The target was glutathione-specific gamma-glutamylcyclotransferase from Mamiellales.

Target sequence: MDDTSTSTTTRTPRDHEAGMMPRAPLSTSDDEALWVFGYGSIVWRVGFEYEEATAPVCARGFRRRFYQGSTDHRGTTEFPGRTATLERCDDGEVCWGAAYKVSAANRAEVLEYLEVREKQYDERIEMDLYDVDDASASPVISNAVTYIATPAEINLNWLGNADDLAEQIAKARGPSGENSEYLYNLCAALRGMDIEDDDLYALEARVRMLRGD

Starting nanobody, numbered sequentially along the chain: QVQLVESGGGLVQPGGSLRLSCAASGFDLRNFLMNWVRQPPGKGLEWVSGILVHIGFTTYADSVEGRFTIIRDNDKKMVYLQMTSLKTEDTAVYYCAKDKVGEFDEDFESRKFDSEGQGTQVTVSS

Modelled complex:
């Protein structure tokens, strides 16, 4: 089911519609299976049929950041929430998450679903995924697809860093529920995979303190 | 060929504990959202708990949170439900169910299960 039928979908510049973001062709062919990398809500809220799952896996050269404004799931245009994106980096950092293999038969349907779900994310990219944080290791998955938000001009919902980021997460809510639920579920999923992410868990602790959770 | 077999039910006094087991065959439960649902006497199915097995992400109905724990054992291809502080309203037939998609953010009524086992009876009575 498509969750894009909220009260804010009709006219604001922050409400992107599906199909507005340009997408480069994928490297894999239409008759091949497709791996999807989740680093945010897709980790625990997959929402599409898959035939295989692999976790934990990581993307090299990326950091998880809560820099993308959410006006269609975890906030409103009047008070955007914050959802995760990947920030490219050159320092060998990795971002841990989970990968889901979509059958060749379901590929087109799942890509169409993801274009709706990720309509506010301005880039669909491909990456290698690893099961270990070791620069000498070979990838366990190649050409996995994910969606990222960037500060590009077309992305009207880029918020970037802010001093009040935790306060915003603590207060925002949208059609998918409270923004804090997004953060808490992501943290719970990472803990279930035995992933240590001190910065993310510190953010969680601060949001819980602000909310009295 | 898909088969789910529940076990571990029984008669227990209020305040007691039980551990239910779900054995899966014909598929790899690690690739799916697995659930416990229950049917109290004379009532419909109600969702109890779920786990996205490959990552260990768990969710619980409000009525059981803090008292029940869903547990995975990837090596044995098992999911368990550890129940403590049992109440008479926990009396039900408990089923293990395989979810069609890996999604927790929807209401229980919008979920669609592929398959269920035959159930195991839990009776909480003094």
């Amino acid at each position: 089911m498509d969750d894009t039928s909220t009260s804010t979908t009709t006219r604001t510049p922050r409400d992107h519609e599906a199909g507005m973001m340009p997408r480069a062709p994928l490297s894999t062919s239409d008759d091949e299976a497709l791996w999807v990398f989740g680093y945010g809500s897709i980790v625990w809220r997959v929402g599409f049929e898959y035939e295989e799952a692999t976790a934990p896996v990581c993307a090299r050269g990326f950091r998880r950041r809560f820099y993308q404004g959410s006006t269609d799931h975890r906030g409103t245009t009047e008070f955007p929430g914050r959802t995760a994106t990947l920030e490219r980096c050159d320092d060998g950092e990795v971002c841990w998450g989970a990968a889901y293999k979509v059958s060749a038969a379901n590929r087109a349907e799942v890509l169409e679903y993801l274009e709706v779900r990720e309509k506010q994310y301005d880039e669909r990219i491909e990456m290698d995924l690893y099961d270990v944080d070791d620069a000498s290791a070979s990838p366990v998955i190649s050409n996995a697809v994910t969606y990222i938000a960037t500060p590009a001009e077309i992305n009207l919902n880029w918020l970037g860093n802010a001093d009040d980021l935790a306060e915003q997460i603590a207060k925002a809510r949208g059609p998918s529920g409270e923004n804090s639920e997004y953060l808490y579920n992501l943290c719970a999923a990472l803990r279930g995979m035995d992933i240590e992410d001190d910065d993310l868990y510190a953010l969680e602790a601060r949001v819980r303190m602000l909310r009295g959770d | 060929q898909v088969q789910l077999v529940e076990s571990g039910g029984g008669l227990v006094q209020p305040g007691g504990s039980l551990r239910l087991s779900c054995a899966a065959s014909g598929f790899d439960l690690r690739n799916f959202l697995m659930n416990w649902v229950r049917q109290p006497p004379g009532k419909g199915l109600e969702w109890v708990s779920g786990i996205l097995v490959h990552i260990g992400f768990t969710t619980y109905a409000d009525s059981v949170e803090g008292r029940f724990t869903i547990i995975r054992d990837n090596d044995k291809k098992m999911v368990y439900l550890q129940m403590t502080s049992l109440k008479t309203e926990d009396t039900a037939v408990y089923y293990c169910a395989k979810d069609k998609v890996g999604e927790f953010d929807e209401d229980f009524e919008s979920r669609k299960f592929d398959s269920e086992g035959q159930g195991t009876q839990v009776t909480v009575s003094s």

Every structure here was predicted, and every binding outcome was inferred from those predictions rather than measured.

The first variant carried F57->H. In the starting design, which served as the baseline, the binder's F57 lay against target residues W44, N185, A188 and A189. The prediction was that the mutation greatly weakened binding. The variant could not be placed reliably on the target. Histidine is smaller and more polar than phenylalanine, so it probably made a poor cover for a patch formed largely by a tryptophan and two alanines.

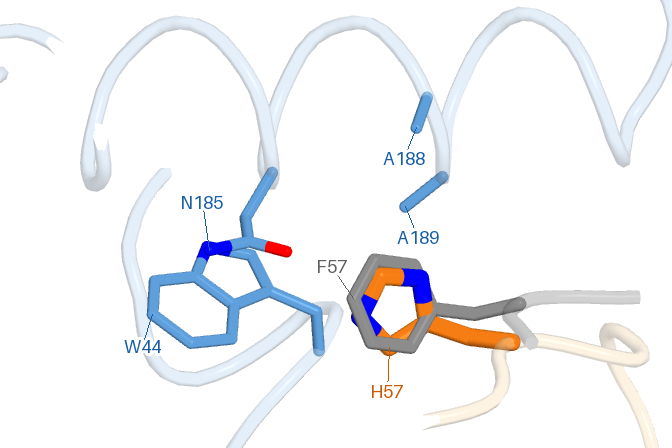
F57->H, with the old side chain in gray, the new one in orange, and target residues W44, N185, A188 and A189 in blue. Each close-up shows one of several predicted models, with close polar atoms joined by dashes; the text counts only contacts that most of the models share.

L52->R changed a binder leucine that rested on the target's W44. With this mutation, the target was predicted to be held more weakly. The arginine hydrogen-bonded to the target's Y50 and W44 backbone and touched V46, while the binder's H54 and E103 picked up contacts with target A55 and R45, respectively. These additions apparently did not repay the loss of a nonpolar side chain fitted against the tryptophan.

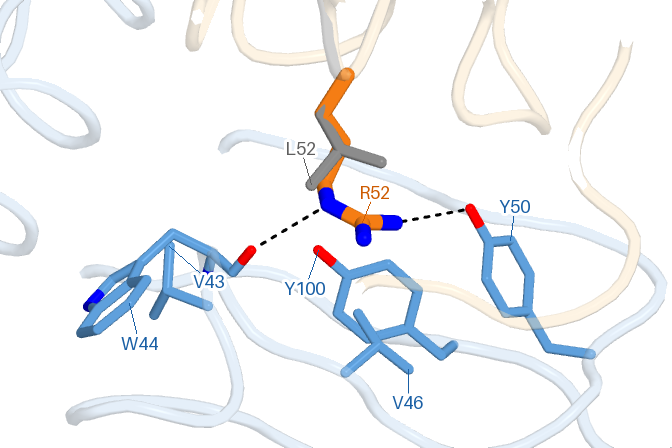
L52->R beside target residues V43, W44, V46, Y50 and Y100.

I55->F put an aromatic ring where the binder's isoleucine had met the target's V43 and M193. The mutation was expected to lower affinity sharply. The binder adopted a different pose, with F55 against target A53, T54, A55 and Y100. Both side chains are hydrophobic, so the likely problem was shape: the ring seemed unable to occupy the space that isoleucine had filled.

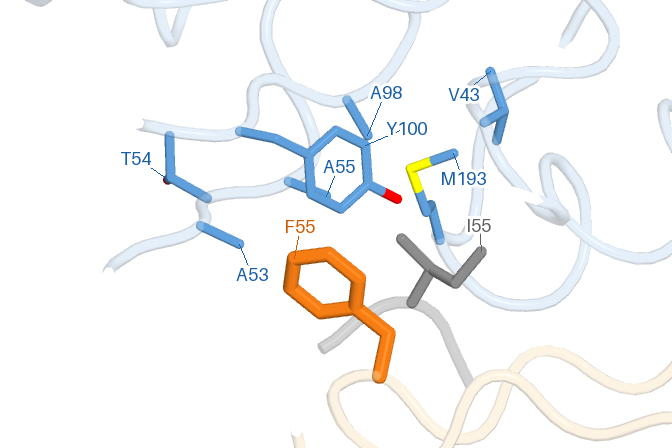
I55->F with target residues including V43, A53, T54, A55, Y100 and M193.

L52->I exchanged the binder's leucine on target W44 for its isomer. The modelling suggested that this weakened binding. Isoleucine still touched W44, but the binder's V101 lost its contact with target F48. Moving the branch point closer to the backbone may have altered how the binder sat, although the contacts did not establish a cause.

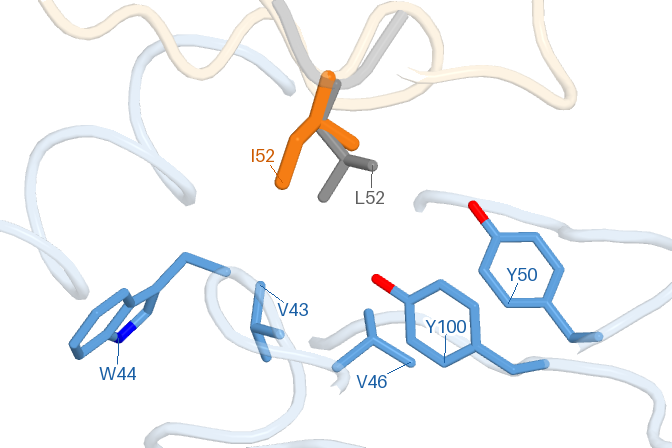
L52->I near target residues V43, W44, V46, Y50 and Y100.

L52->Y replaced the same leucine, next to the target's W44, with a phenol ring. Had it been adopted, the predicted hold on the target would have been far weaker. No dependable pose emerged. Tyrosine can pack well against tryptophan when it has room, and here its extra bulk or its hydroxyl probably could not be accommodated.

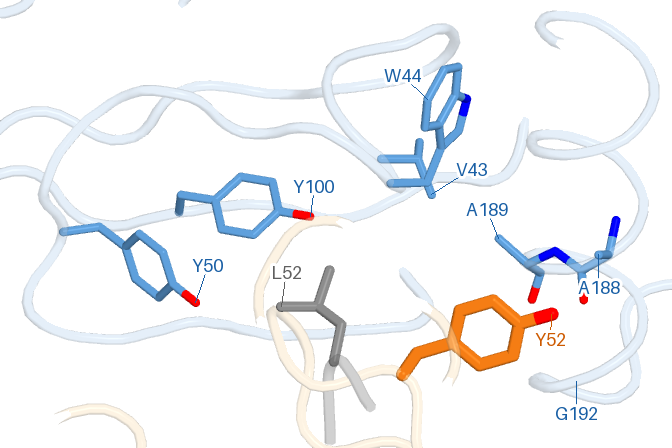
L52->Y among target residues including V43, W44, Y50 and Y100.

I55->R introduced a positive charge at the binder position that contacted target V43 and M193. Affinity was expected to fall steeply. The model found no convincing arrangement for the complex. Arginine is long, and its charged end is costly to remove from water, so it was probably a poor match for these nonpolar neighbors.

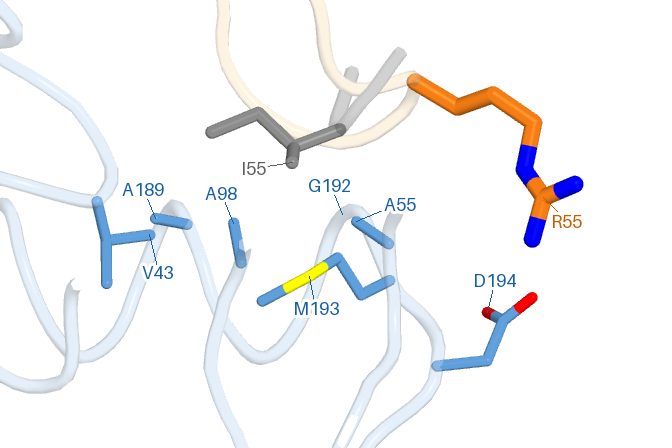
I55->R laid onto the baseline pose, with target residues including V43, A189, G192, M193 and D194.

F104->I altered a binder phenylalanine that only grazed the target's W44. The prediction was that binding stayed about the same, and the baseline was retained. I104 made no persistent contact with the target, although the neighboring E103 gained one with target R45. The ring at position 104 had evidently contributed little, despite lying near the same tryptophan as the binder's L52 and F57.

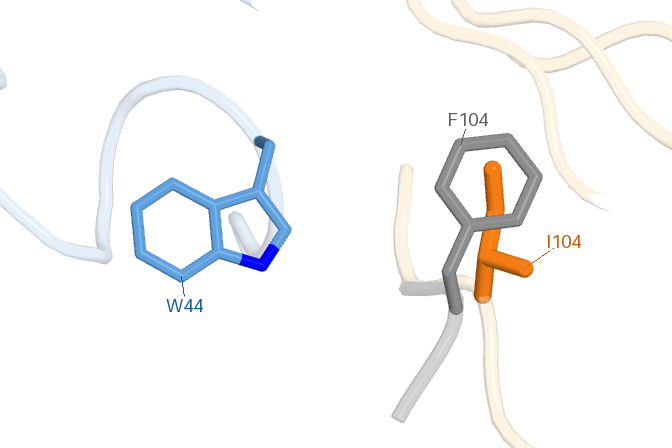
F104->I and the target's W44.

G56->N added a side chain between the binder's I55 and F57, where glycine had made no lasting contact with the target. With this mutation, the target was predicted to be held more tightly, and the variant became the baseline. N56 rested against target G192. Two hydrogen bonds disappeared: a backbone bond between binder N31 and target Y50, and one from binder R72 to the backbone of G192. Glycine leaves its main chain exposed, and asparagine may have fitted that partly polar surface well enough to outweigh both losses.

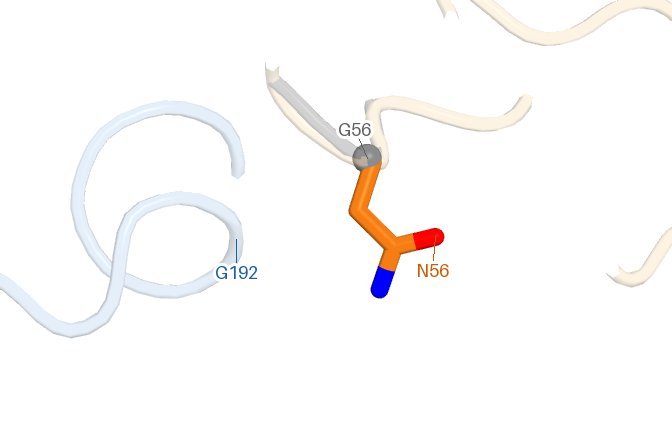
G56->N and the target's G192.

I55->Y was made with N56 in place, in a baseline where the binder's I55 touched target V43, W44 and M193. It was expected to lower affinity by a wide margin. The binder's position on the target became uncertain. Tyrosine, phenylalanine and arginine differ in chemistry but are all larger than isoleucine, which pointed to limited space as their shared problem.

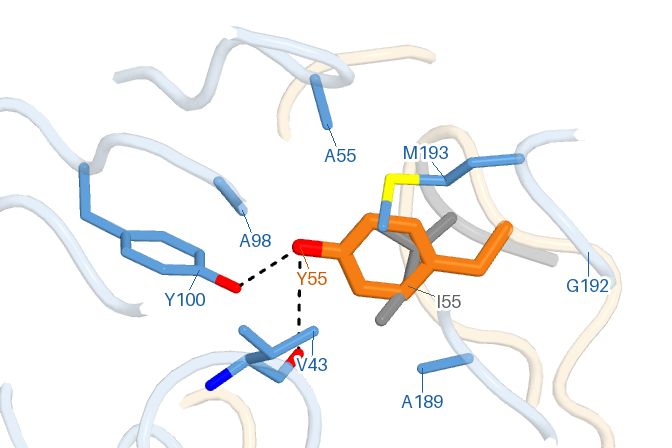
I55->Y with target residues including V43, A189, G192 and M193.

F57->T placed a short, hydroxyl-bearing side chain where the binder's ring had covered target W44, N185, A188 and A189. The modelling indicated much weaker binding. It gave no trustworthy pose from which to read new contacts. Together with the histidine variant, this suggested that the patch needed a broad nonpolar face, which neither replacement supplied.

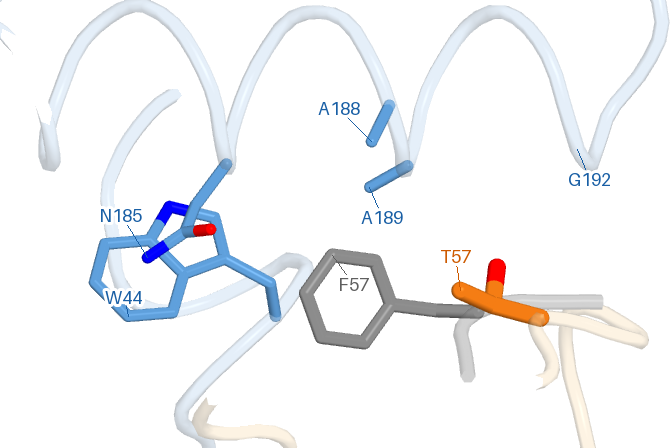
F57->T beside target residues W44, N185, A188, A189 and G192.

H54->I changed a binder histidine that lay against target A53 and Y100 and hydrogen-bonded to that tyrosine. The predicted hold on the target tightened, and I54 joined N56 in the baseline. The isoleucine lay along the target strand at A53, T54 and A55, and the binder's I55 gained a contact with target A189. An aliphatic side chain probably suited the alanine methyl groups better. The lost hydrogen bond may have been worth little, since water can also satisfy such partners.

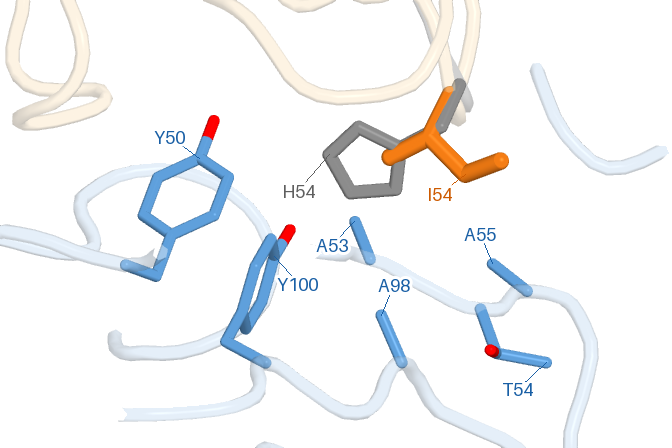
H54->I with target residues including A53, T54, A55 and Y100.

L52->N substituted an amide for the binder's leucine on target W44. The mutation was expected to reduce affinity severely. No reliable bound structure was obtained. Asparagine resembles leucine in outline, so polarity was the likely cause. Arginine had also been polar, but its long, flexible chain had reached other partners, which may explain its milder penalty.

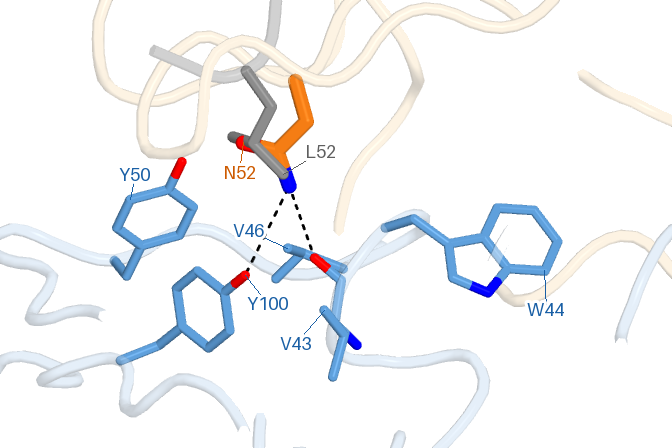
L52->N near target residues V43, W44, V46, Y50 and Y100.

I54->F enlarged the binder side chain that lay along target A53, T54 and A55. The prediction was that this weakened binding. The ring kept those contacts and reached target Y100 as well. The binder's N31 regained its backbone hydrogen bond to target Y50, which binder F32 also touched, but binder I55 came away from target W44. The larger residue may have improved its own reach at the expense of its neighbor's fit.

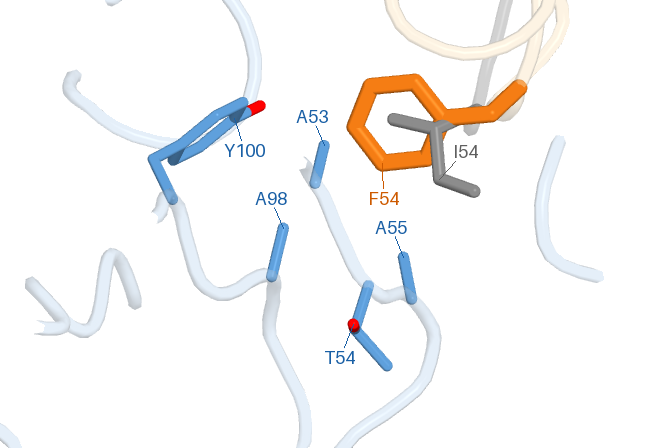
I54->F beside target residues A53, T54, A55, A98 and Y100.

K100->I replaced a binder lysine that leaned on target E49, formed a salt bridge with it, and shared a main-chain hydrogen bond with target Y50. The target was predicted to be held about equally tightly, so the baseline kept its lysine. Isoleucine preserved the packing and the main-chain bond, and binder N31 recovered its backbone bond to Y50. The salt bridge was either worth little, as is common at protein surfaces, or its loss was offset by that gain.

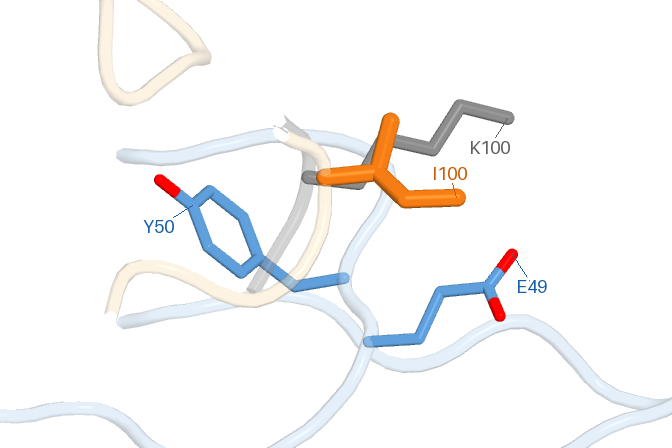
K100->I with target residues E49 and Y50.

N56->V exchanged the binder's asparagine on target G192 for a branched hydrophobic residue. This was expected to lower affinity. Valine only brushed G192, although binder N31 again formed its backbone hydrogen bond to target Y50. Like glycine, valine seemed to lack the reach or polarity to settle against this stretch of backbone. Its branching may also have suited the loop's conformation less well.

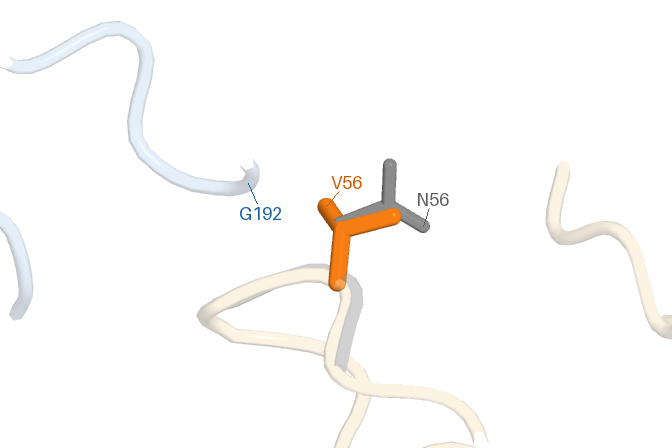
N56->V and the target's G192.

N31->S shortened a binder residue that touched target E52 and hydrogen-bonded to the backbone of target A53. The modelling suggested stronger binding, and the mutation was carried forward. Serine kept both interactions, packed against A53 too, and made the backbone hydrogen bond to target Y50. The binder's F32 now met target Y50 and E51, and binder V101 met E49, while packing was lost between binder I55 and target A189 and between binder K100 and target E49. The smaller side chain probably let the loop lie closer to the target strand without giving up hydrogen bonding.

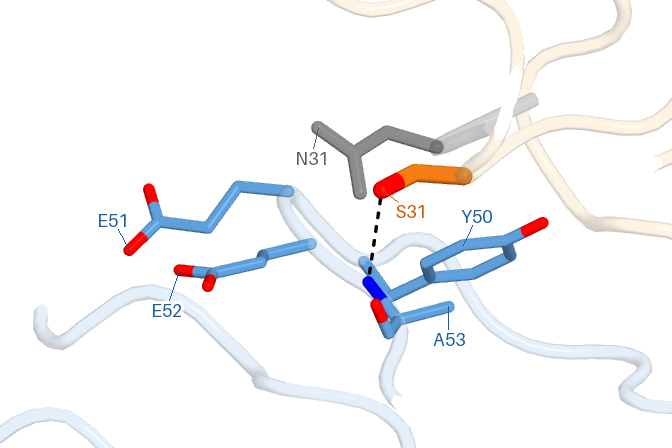
N31->S along target residues Y50, E51, E52 and A53.

The best design overall combined G56->N, H54->I and N31->S. It was predicted to bind far better than the starting nanobody, and its interface was modelled with confidence.

Final sequence: QVQLVESGGGLVQPGGSLRLSCAASGFDLRSFLMNWVRQPPGKGLEWVSGILVIINFTTYADSVEGRFTIIRDNDKKMVYLQMTSLKTEDTAVYYCAKDKVGEFDEDFESRKFDSEGQGTQVTVSS

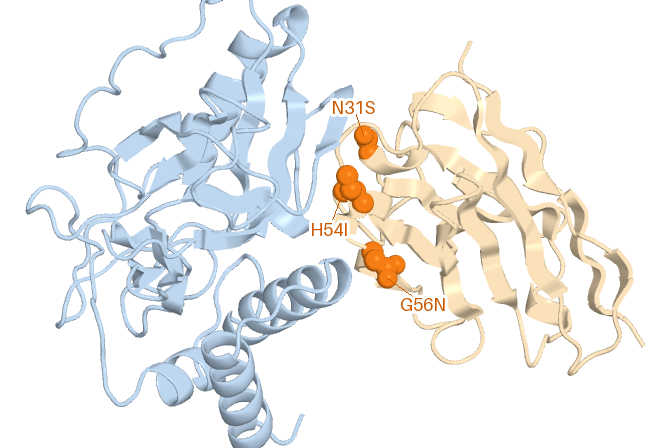
The whole final complex, with the target in pale blue, the binder in pale orange, and the changed side chains S31, I54 and N56 as orange spheres.

Taken together, the predictions favored a closely fitted hydrophobic core at binder positions 52, 55 and 57. Leucine at 52 lay on target W44, isoleucine at 55 met V43, W44 and M193, and phenylalanine at 57 covered W44 and the helix bearing N185, A188 and A189. Every replacement tried at these positions lowered predicted affinity. The changes to avoid were polar or charged side chains at any of them, aromatic rings at 52 or 55, and even a shifted branch point at 52.

Around that core, the predictions favored modestly sized residues matched to the local surface: isoleucine at 54 along target A53 to A55, asparagine at 56 against target G192, and serine at 31 beside target Y50 to A53, with F32 packing alongside. Binder residues 101 to 103 completed the interface through main-chain hydrogen bonds to target V46 and G47 and a salt bridge to R45, though their own preferences went untested. Positions 100 and 104 each accepted isoleucine with little predicted effect. Extra hydrogen bonds or contacts were not favored when they came at the cost of packing on the target's W44.